# Designing a nanobody against a bacterial DUF4926 protein

The binder covers a patch of beta strands and neighbouring loops on a bacterial DUF4926 domain-containing protein. Valines, isoleucines and prolines make much of this surface nonpolar, with acidic residues and histidines alongside. All structures and binding effects described here are computed predictions rather than experimental measurements.

Target sequence: MLELYQRVVLSRNLPEHHLQKGDVLTLIDYVPHPSGGEDGYILEVFNAVGESINVIAVPMGAVQALKNNEILTVRSLAEAS

Starting nanobody: QVQLVESGGGMVQPGGSLRLSCAASGFNFRLFSMSWVRRAPGKGPEWVSYIDSKGGSTDYADSVKGRFTISRDNAKNTLYLQMNSLKPEDTALYYCARIVEWGGELYFTIWGQGTQVTVSS

In silico complex, binder last:
């Protein structure tokens, strides 16, 4: 189980939240699955300038710890709608 | 440590008003959408109202539209429900709940203990 308040990376796409594998988010809480499936993390989504733009929950397997052999990159968010 | 505490319930006659408060602590309140949910005696939970994290979007169950107003004060970490024109059918234990979006749907992640509202003549 990953520790609170660390940055984590998505291990798969989340199209319902307009997020992709490789996006970096901050882990801010734990949450049990609403229907008895895999428990989750609550994640805060920041844009590249540090503004909080969303808070979501995902299954624990949807994120991984950042690794010391990884480097951050920037992608643009899709236009509205 | 994460906590929601409701207050402001009580007994009131039909047609009366009450204002409920929900004090949040142990998490960053301003980031989360919130709801009020009620449980009448012998019944399951009934969703009452919703407000987004910034207070810009609200929604209500049909049974309370025009009578109840949800609001929030992010500086005070407090959620409110103004209840007007109360009816005996509004008698219930009222809970506030923290919401998060999971898979495109809303999920209630934390609940308070509830505050009792009783409407009787």

Numbering runs sequentially along each chain, without an antibody scheme, and every swap is in the binder. At the start, the binder's Trp102, in CDR3, lies against target Val31, Pro32, His33, Pro34, Gly40, Ala57, Val58 and Pro59. Binder Arg98 forms a salt bridge with target Asp29, while binder Leu31 and Phe32, in CDR1, rest on the strands. This design is the first lead.

1. The first candidate combines Ser53Arg, Glu101Asn and Thr109Tyr. Binder Ser53, in CDR2, has no stable contact; Glu101 touches target His17 and shares a backbone hydrogen bond with target Ala57; Thr109 meets target Val31. The candidate is predicted to bind better and becomes the current lead. Arg53 hydrogen-bonds to target Ser52 and touches Asn54, binder Asn101 keeps the old contacts, and Tyr109 extends to target Pro32. Binder Gly103 also gains a backbone hydrogen bond to target His17. Longer reach and less negative charge near an acidic target may both help.

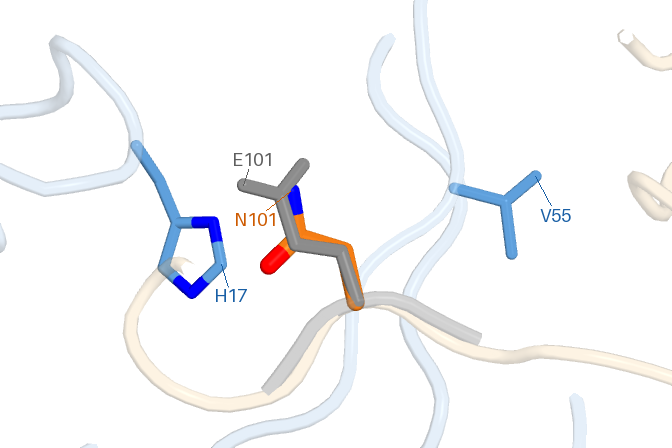
Glu101Asn near target His17 and Val55, with the old side chain gray, the new one orange and target residues blue. These views use one predicted model apiece and draw its polar contacts as dashes; some don't hold up in repeat predictions, and the text doesn't count them.

2. Next come Phe32Ile, Asn101Phe and Tyr109Trp. In the current lead, Phe32 rests on target Ile42 and Val55, Asn101 on target His17 and Ala57, and Tyr109 on target Val31 and Pro32. Predicted binding is far worse, and no reliable pose emerges. The larger rings may crowd the interface, but there are no contacts to check this against.

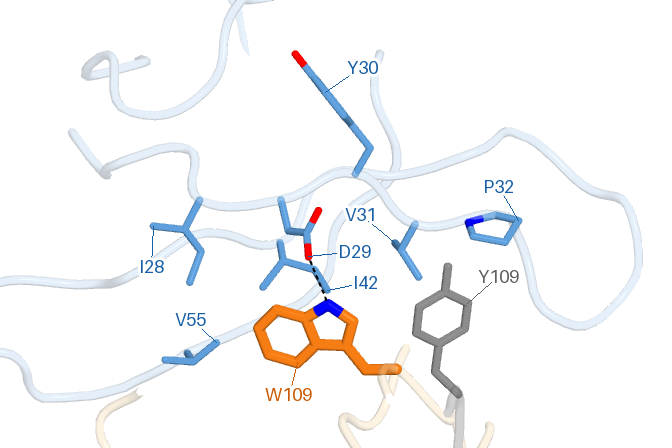
Tyr109Trp with target residues including Tyr30, Val31 and Pro32.

3. Lys54Asn changes a residue that grazes target Ser52, and Trp102Ile replaces the ring lying across target Pro34, Pro59 and their neighbours. This candidate is predicted to bind much more weakly and cannot be placed with confidence. Isoleucine is hydrophobic too, but probably cannot cover the area of a flat indole ring.

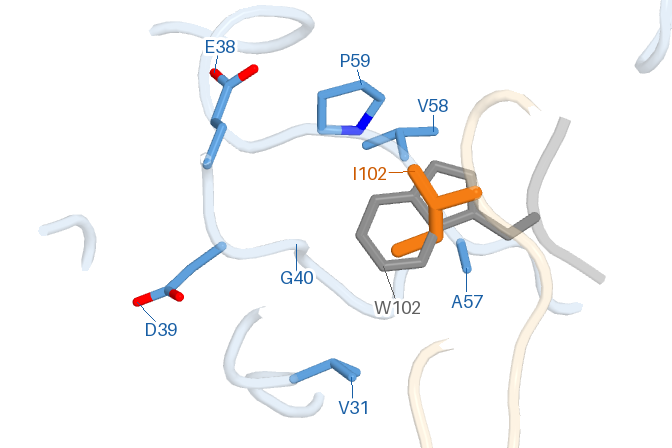
Trp102Ile with target Val31, Gly40, Ala57 and Pro59 among the residues drawn.

4. The swaps are Leu31Asp, Gly104His and Tyr107Lys. Binder Leu31 leans on target Glu44, Gly104 brushes target Glu16 and His17, and Tyr107 covers target Val31 and Pro34. The prediction is for far worse binding, with no dependable structure. Repulsion between the new aspartate and target Glu44 is one possible cause.

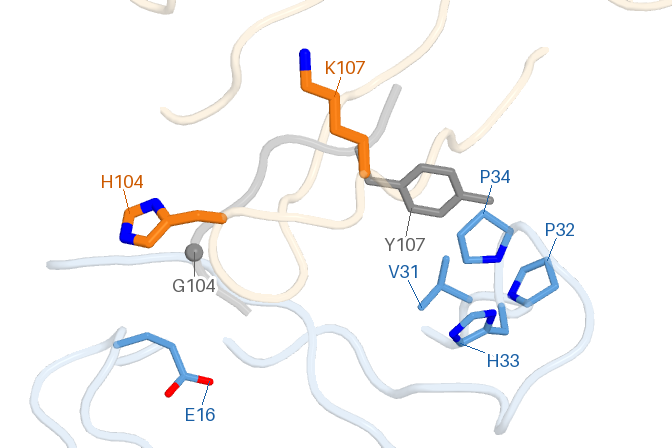
Tyr107Lys and Gly104His with target Glu16 and Val31 through Pro34.

5. Lys54Phe and Tyr109Asp alter the light contact with target Ser52 and the ring on target Val31 and Pro32. This pair is predicted to bind about as well as the current lead, which stays. Phe54 still skims target Ser52, and Asp109 scarcely reaches target Val31. Binder Arg53 gains a salt bridge with target Glu44, perhaps offsetting the lost packing.

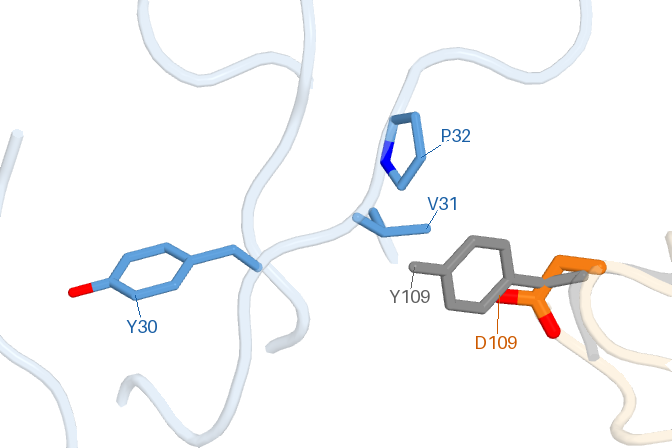
Tyr109Asp beside target Tyr30, Val31 and Pro32.

6. This candidate carries Arg53Asn, Trp102His and Tyr109Phe. Binder Arg53 hydrogen-bonds to target Ser52, Trp102 spans the patch around target Pro34 and Pro59, and Tyr109 covers target Val31 and Pro32. It is predicted to bind far more weakly, and its placement is uncertain. Smaller side chains at 53 and 102 plausibly give up both reach and buried surface.

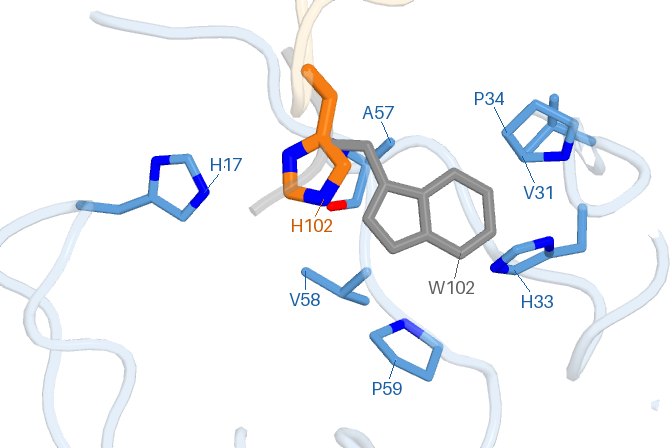
Trp102His amid target residues including His33, Pro34, Ala57 and Pro59.

7. Arg53Thr and Asn101His replace the hydrogen-bond partners of target Ser52 and Ala57, respectively. Much worse binding is predicted, without a trustworthy pose. Threonine may be too short to stand in for arginine, or a ring may fit poorly at 101, as candidate 2 also allows.

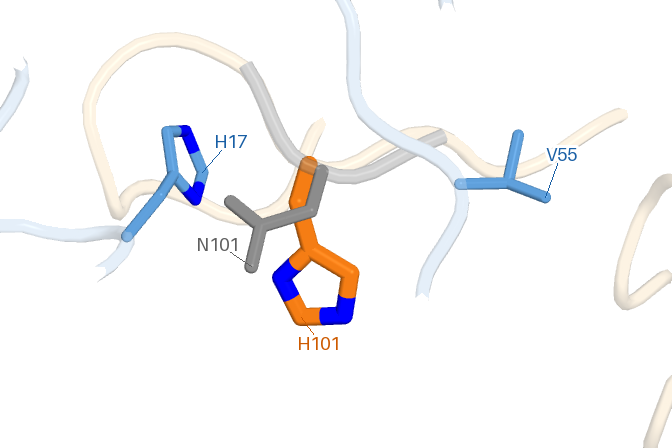
Asn101His near target His17 and Val55.

8. Phe32Met and Tyr107Glu exchange two aromatic residues, the first on target Ile42 and Val55, the second on target Val31 and Pro34. Predicted binding is essentially unchanged, so the current lead stays. Met32 keeps target Ile42, Glu107 keeps target Pro34, and binder Arg53 again pairs with target Glu44. Neither ring appears indispensable here.

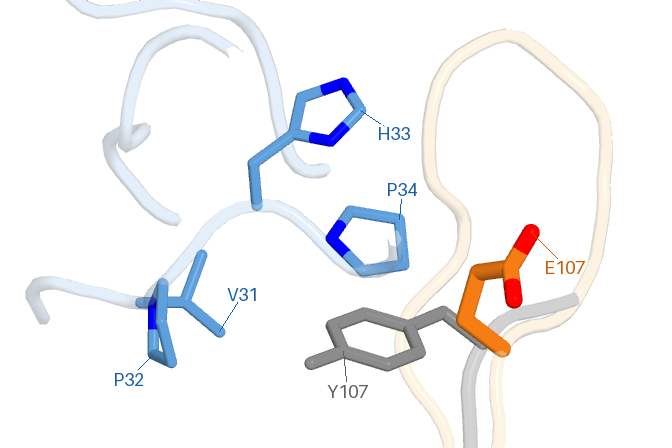
Tyr107Glu beside target Val31, Pro32, His33 and Pro34.

9. Phe32Asn changes the same contact with target Ile42 and Val55, while Tyr109Phe removes the hydroxyl from the ring on target Val31 and Pro32. The candidate is predicted to bind worse. Phe109 keeps its partners and adds target Pro34, but Asn32 makes no lasting contact. A short polar amide probably suits this nonpolar spot less well than phenylalanine or methionine.

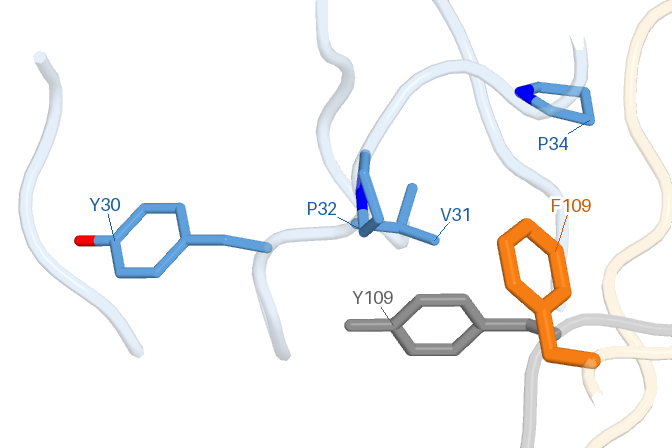
Tyr109Phe with target Tyr30, Val31, Pro32 and Pro34.

10. Asn28Ile changes a residue with no regular partner, and Phe32Met replaces the ring on target Ile42 and Val55. Together they are predicted to bind more tightly, and both enter the current lead. Binder Ile28 lightly touches target Tyr5 and the target's own Ile28, while Met32 holds target Ile42. Binder Arg53 forms the salt bridge with target Glu44, and Tyr109 hydrogen-bonds to the backbone of target Pro32. Candidate 8 had Met32 without a gain, which hints at a role for the isoleucine, though its other swap clouds the comparison.

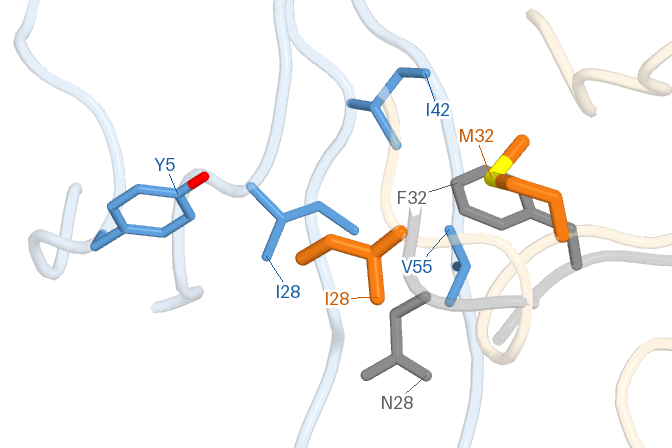
Phe32Met and Asn28Ile with target Tyr5, Ile28, Ile42 and Val55.

11. Ser33Ala, Lys54Phe and Phe108Pro all affect residues that lack a persistent target contact in the current lead. This candidate is predicted to bind better, and all three swaps carry forward. The new residues make no steady contact either, and binder Trp102 loses one with target Asp39, so contacts do not explain the gain. Proline might stiffen CDR3 in a useful shape.

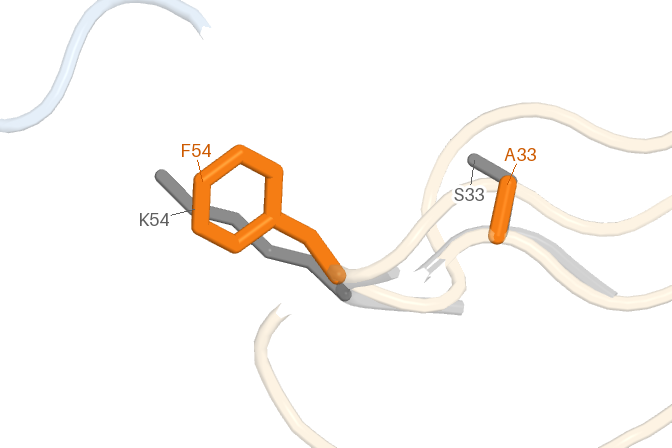
Ser33Ala and Lys54Phe, with no target residue near enough to draw.

12. Here the swaps are Ile28Met, Leu31Lys and Gly103His. Binder Ile28 grazes target Tyr5 and Ile28, Leu31 lies on target Ile28 and Glu44, and Gly103 hydrogen-bonds to target His17. Binding is predicted to be far weaker. Met28 settles on target Tyr5 and Lys31 gains a salt bridge with target Glu44, but hydrogen bonds to target His17, Ala57 and Pro32 disappear. A side chain at 103 may displace CDR3, costing more than a new salt bridge repays.

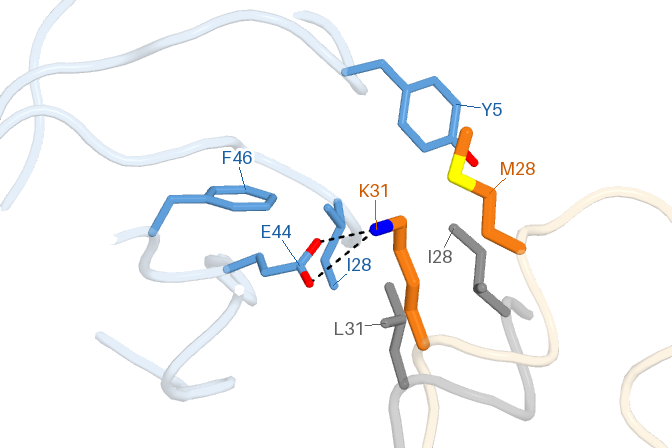
Leu31Lys and Ile28Met with target Tyr5, Ile28, Glu44 and Phe46.

13. Met32Leu, Asn101Ser and Trp102Gln alter the residues on target Ile42, target Ala57 and the broad proline-flanked patch, respectively. The result is predicted to bind much worse, with no credible pose. Losing the indole's nonpolar face is a likely cause, although the other swaps may contribute.

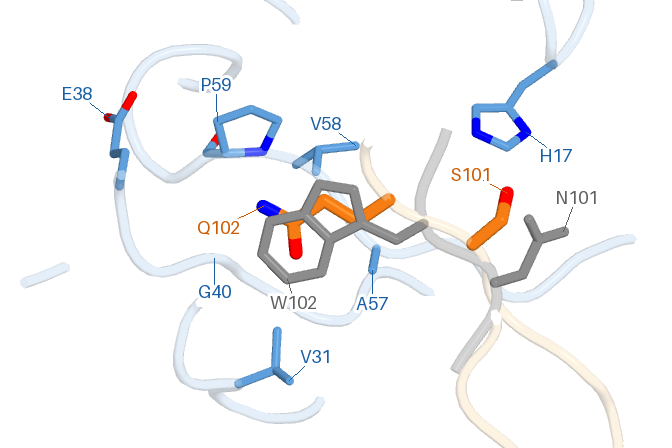
Trp102Gln and Asn101Ser with target residues including His17, Val31, Ala57 and Pro59.

14. Met32Leu now joins Ile99Val and Tyr109Asp. Binder Met32 touches target Ile42, Ile99 has no steady partner, and Tyr109 covers target Val31, Pro32 and Pro34 while bonding to that loop's backbone. Weaker binding is predicted. Leu32 keeps target Ile42 and Val99 stays out of contact, but Asp109 retains only target Val31. The tyrosine may matter more than in candidate 5 because it now engages more of the loop.

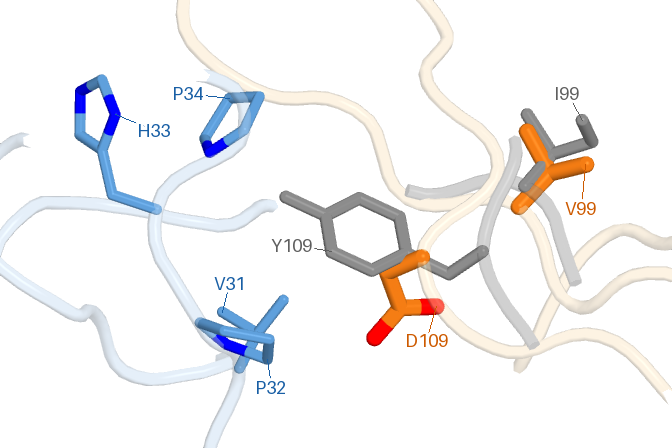
Tyr109Asp and Ile99Val with target Val31 through Pro34.

15. Met32Leu and Tyr109Asp, at the same contacts with target Ile42 and the Pro32 loop, are combined with Gly56Arg, at a position with no stable contact. This candidate is also predicted to bind worse. Arg56 finds no partner, and Leu32 and Asp109 behave as before. The repeat points toward the shared swaps without separating them.

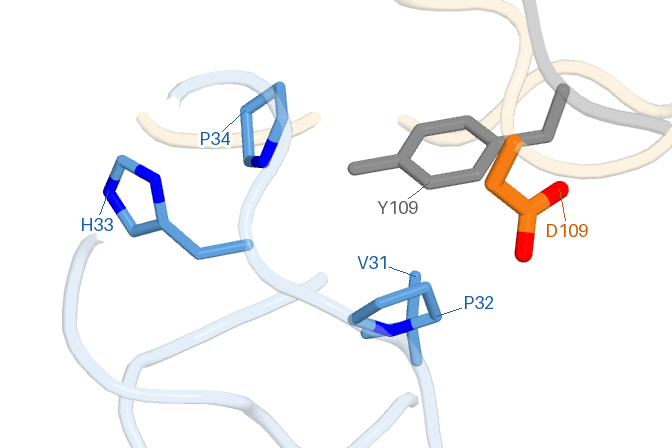
Tyr109Asp alongside target Val31, Pro32, His33 and Pro34.

16. This candidate has Ile28Met, Gly104Asp and Tyr109Pro. Binder Ile28 skims target Tyr5 and Ile28, Gly104 brushes target Glu16 and His17, and Tyr109 lies along the target's Pro32 loop. It is predicted to bind far more weakly, leaving the pose unresolved. Proline cannot reproduce tyrosine's reach, and aspartate may be repelled by target Glu16.

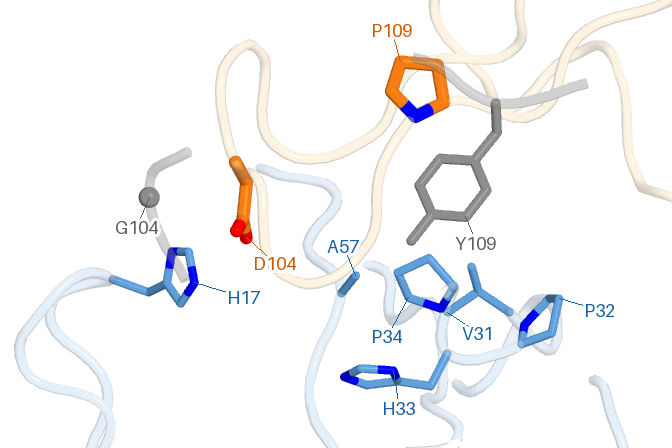
Tyr109Pro and Gly104Asp with target His17, Val31 through Pro34, and Ala57.

17. Arg53Asp, Trp102Leu and Gly104Pro replace the salt-bridge partner of target Glu44, the ring between target Pro34 and Pro59, and the glycine beside target His17. Predicted binding is much worse, and no convincing complex forms. Charge reversal, a smaller hydrophobic face and a constrained backbone could each be responsible.

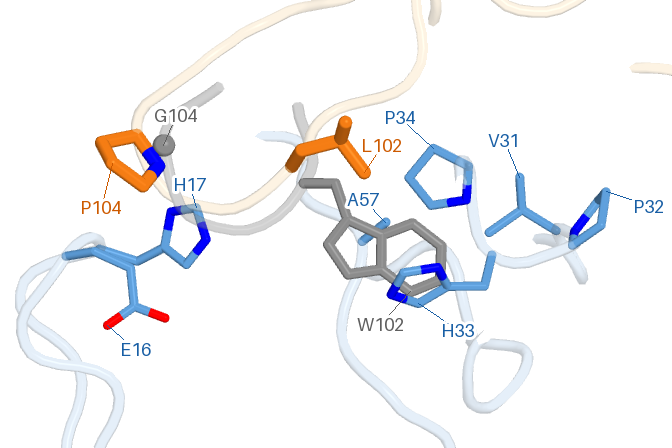
Trp102Leu and Gly104Pro laid onto the earlier design's pose, with target residues including Glu16, His17, Pro34 and Ala57.

18. The swaps are Asn101Asp, Tyr107Glu and Tyr109Asp. Binder Asn101 bonds to target Ala57, Tyr107 touches target Pro34, and Tyr109 covers target Val31, Pro32 and Pro34. The candidate is predicted to bind more weakly. Asp101 and Glu107 preserve their contacts, whereas Asp109 again keeps only target Val31. Lost loop contacts and added negative charge near an acidic target are plausible reasons.

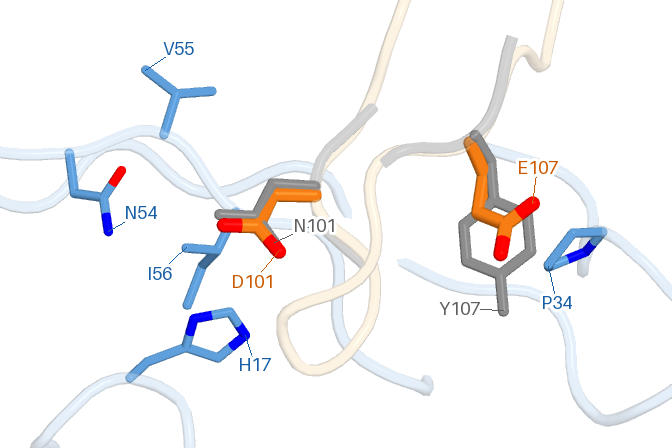
Asn101Asp and Tyr107Glu with target His17, Pro34 and Asn54 through Ile56.

19. Phe27Asn, Asn101Ser and Tyr107Pro change residues that respectively graze target Asp29, bond to target Ala57 and rest on target Pro34. Far worse binding is predicted, with no reliable arrangement to inspect. Binder Phe27 may support the shape of CDR1, and proline at 107 may distort CDR3.

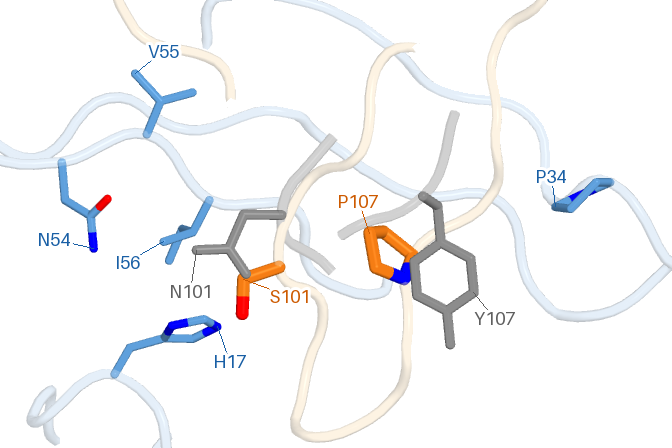
Asn101Ser and Tyr107Pro with target His17, Pro34 and Asn54 through Ile56.

The best design overall is candidate 11, carrying Asn28Ile, Phe32Met, Ser33Ala, Ser53Arg, Lys54Phe, Glu101Asn, Phe108Pro and Thr109Tyr. It is predicted to bind far better than the starting nanobody, with moderate confidence in the modelled interface.

Final sequence: QVQLVESGGGMVQPGGSLRLSCAASGFIFRLMAMSWVRRAPGKGPEWVSYIDRFGGSTDYADSVKGRFTISRDNAKNTLYLQMNSLKPEDTALYYCARIVNWGGELYPYIWGQGTQVTVSS

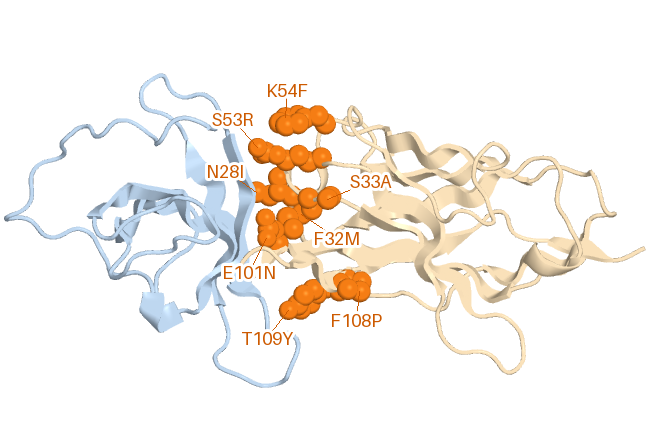
The whole final complex, with the target pale blue, the binder pale orange and side chains that differ from the start as orange spheres.

The predictions favor a binder that covers the target's nonpolar surface with CDR3 and secures the edges with polar contacts. Because swaps always come in groups, each preference is an inference. Binder Trp102 appears central, since every candidate replacing it loses a reliable pose. Tyrosine suits binder position 109, offering a ring for target Val31, Pro32 and Pro34 and a hydrogen bond to that loop. A compact residue such as Asn101, together with Gly103, lets the binder's backbone bond to target Ala57 and His17. Binder position 107 reaches target Pro34 with either tyrosine or glutamate.

Around this core, the predictions favor binder arginines at 53 and 98, facing target Glu44 and Asp29. They also favor nonpolar CDR1 side chains, with Ile28, Leu31 and Met32 lying near target Tyr5, Ile28 and Ile42. Binder Ala33, Phe54 and Pro108 help as a group despite making no steady contact. The predictions argue against shrinking the binder's residue 53 or 102, placing rings at 101, putting a short polar residue at 32, replacing the glycines at 103 and 104, introducing proline at 107 or 109, or accumulating negative charge against this acidic target.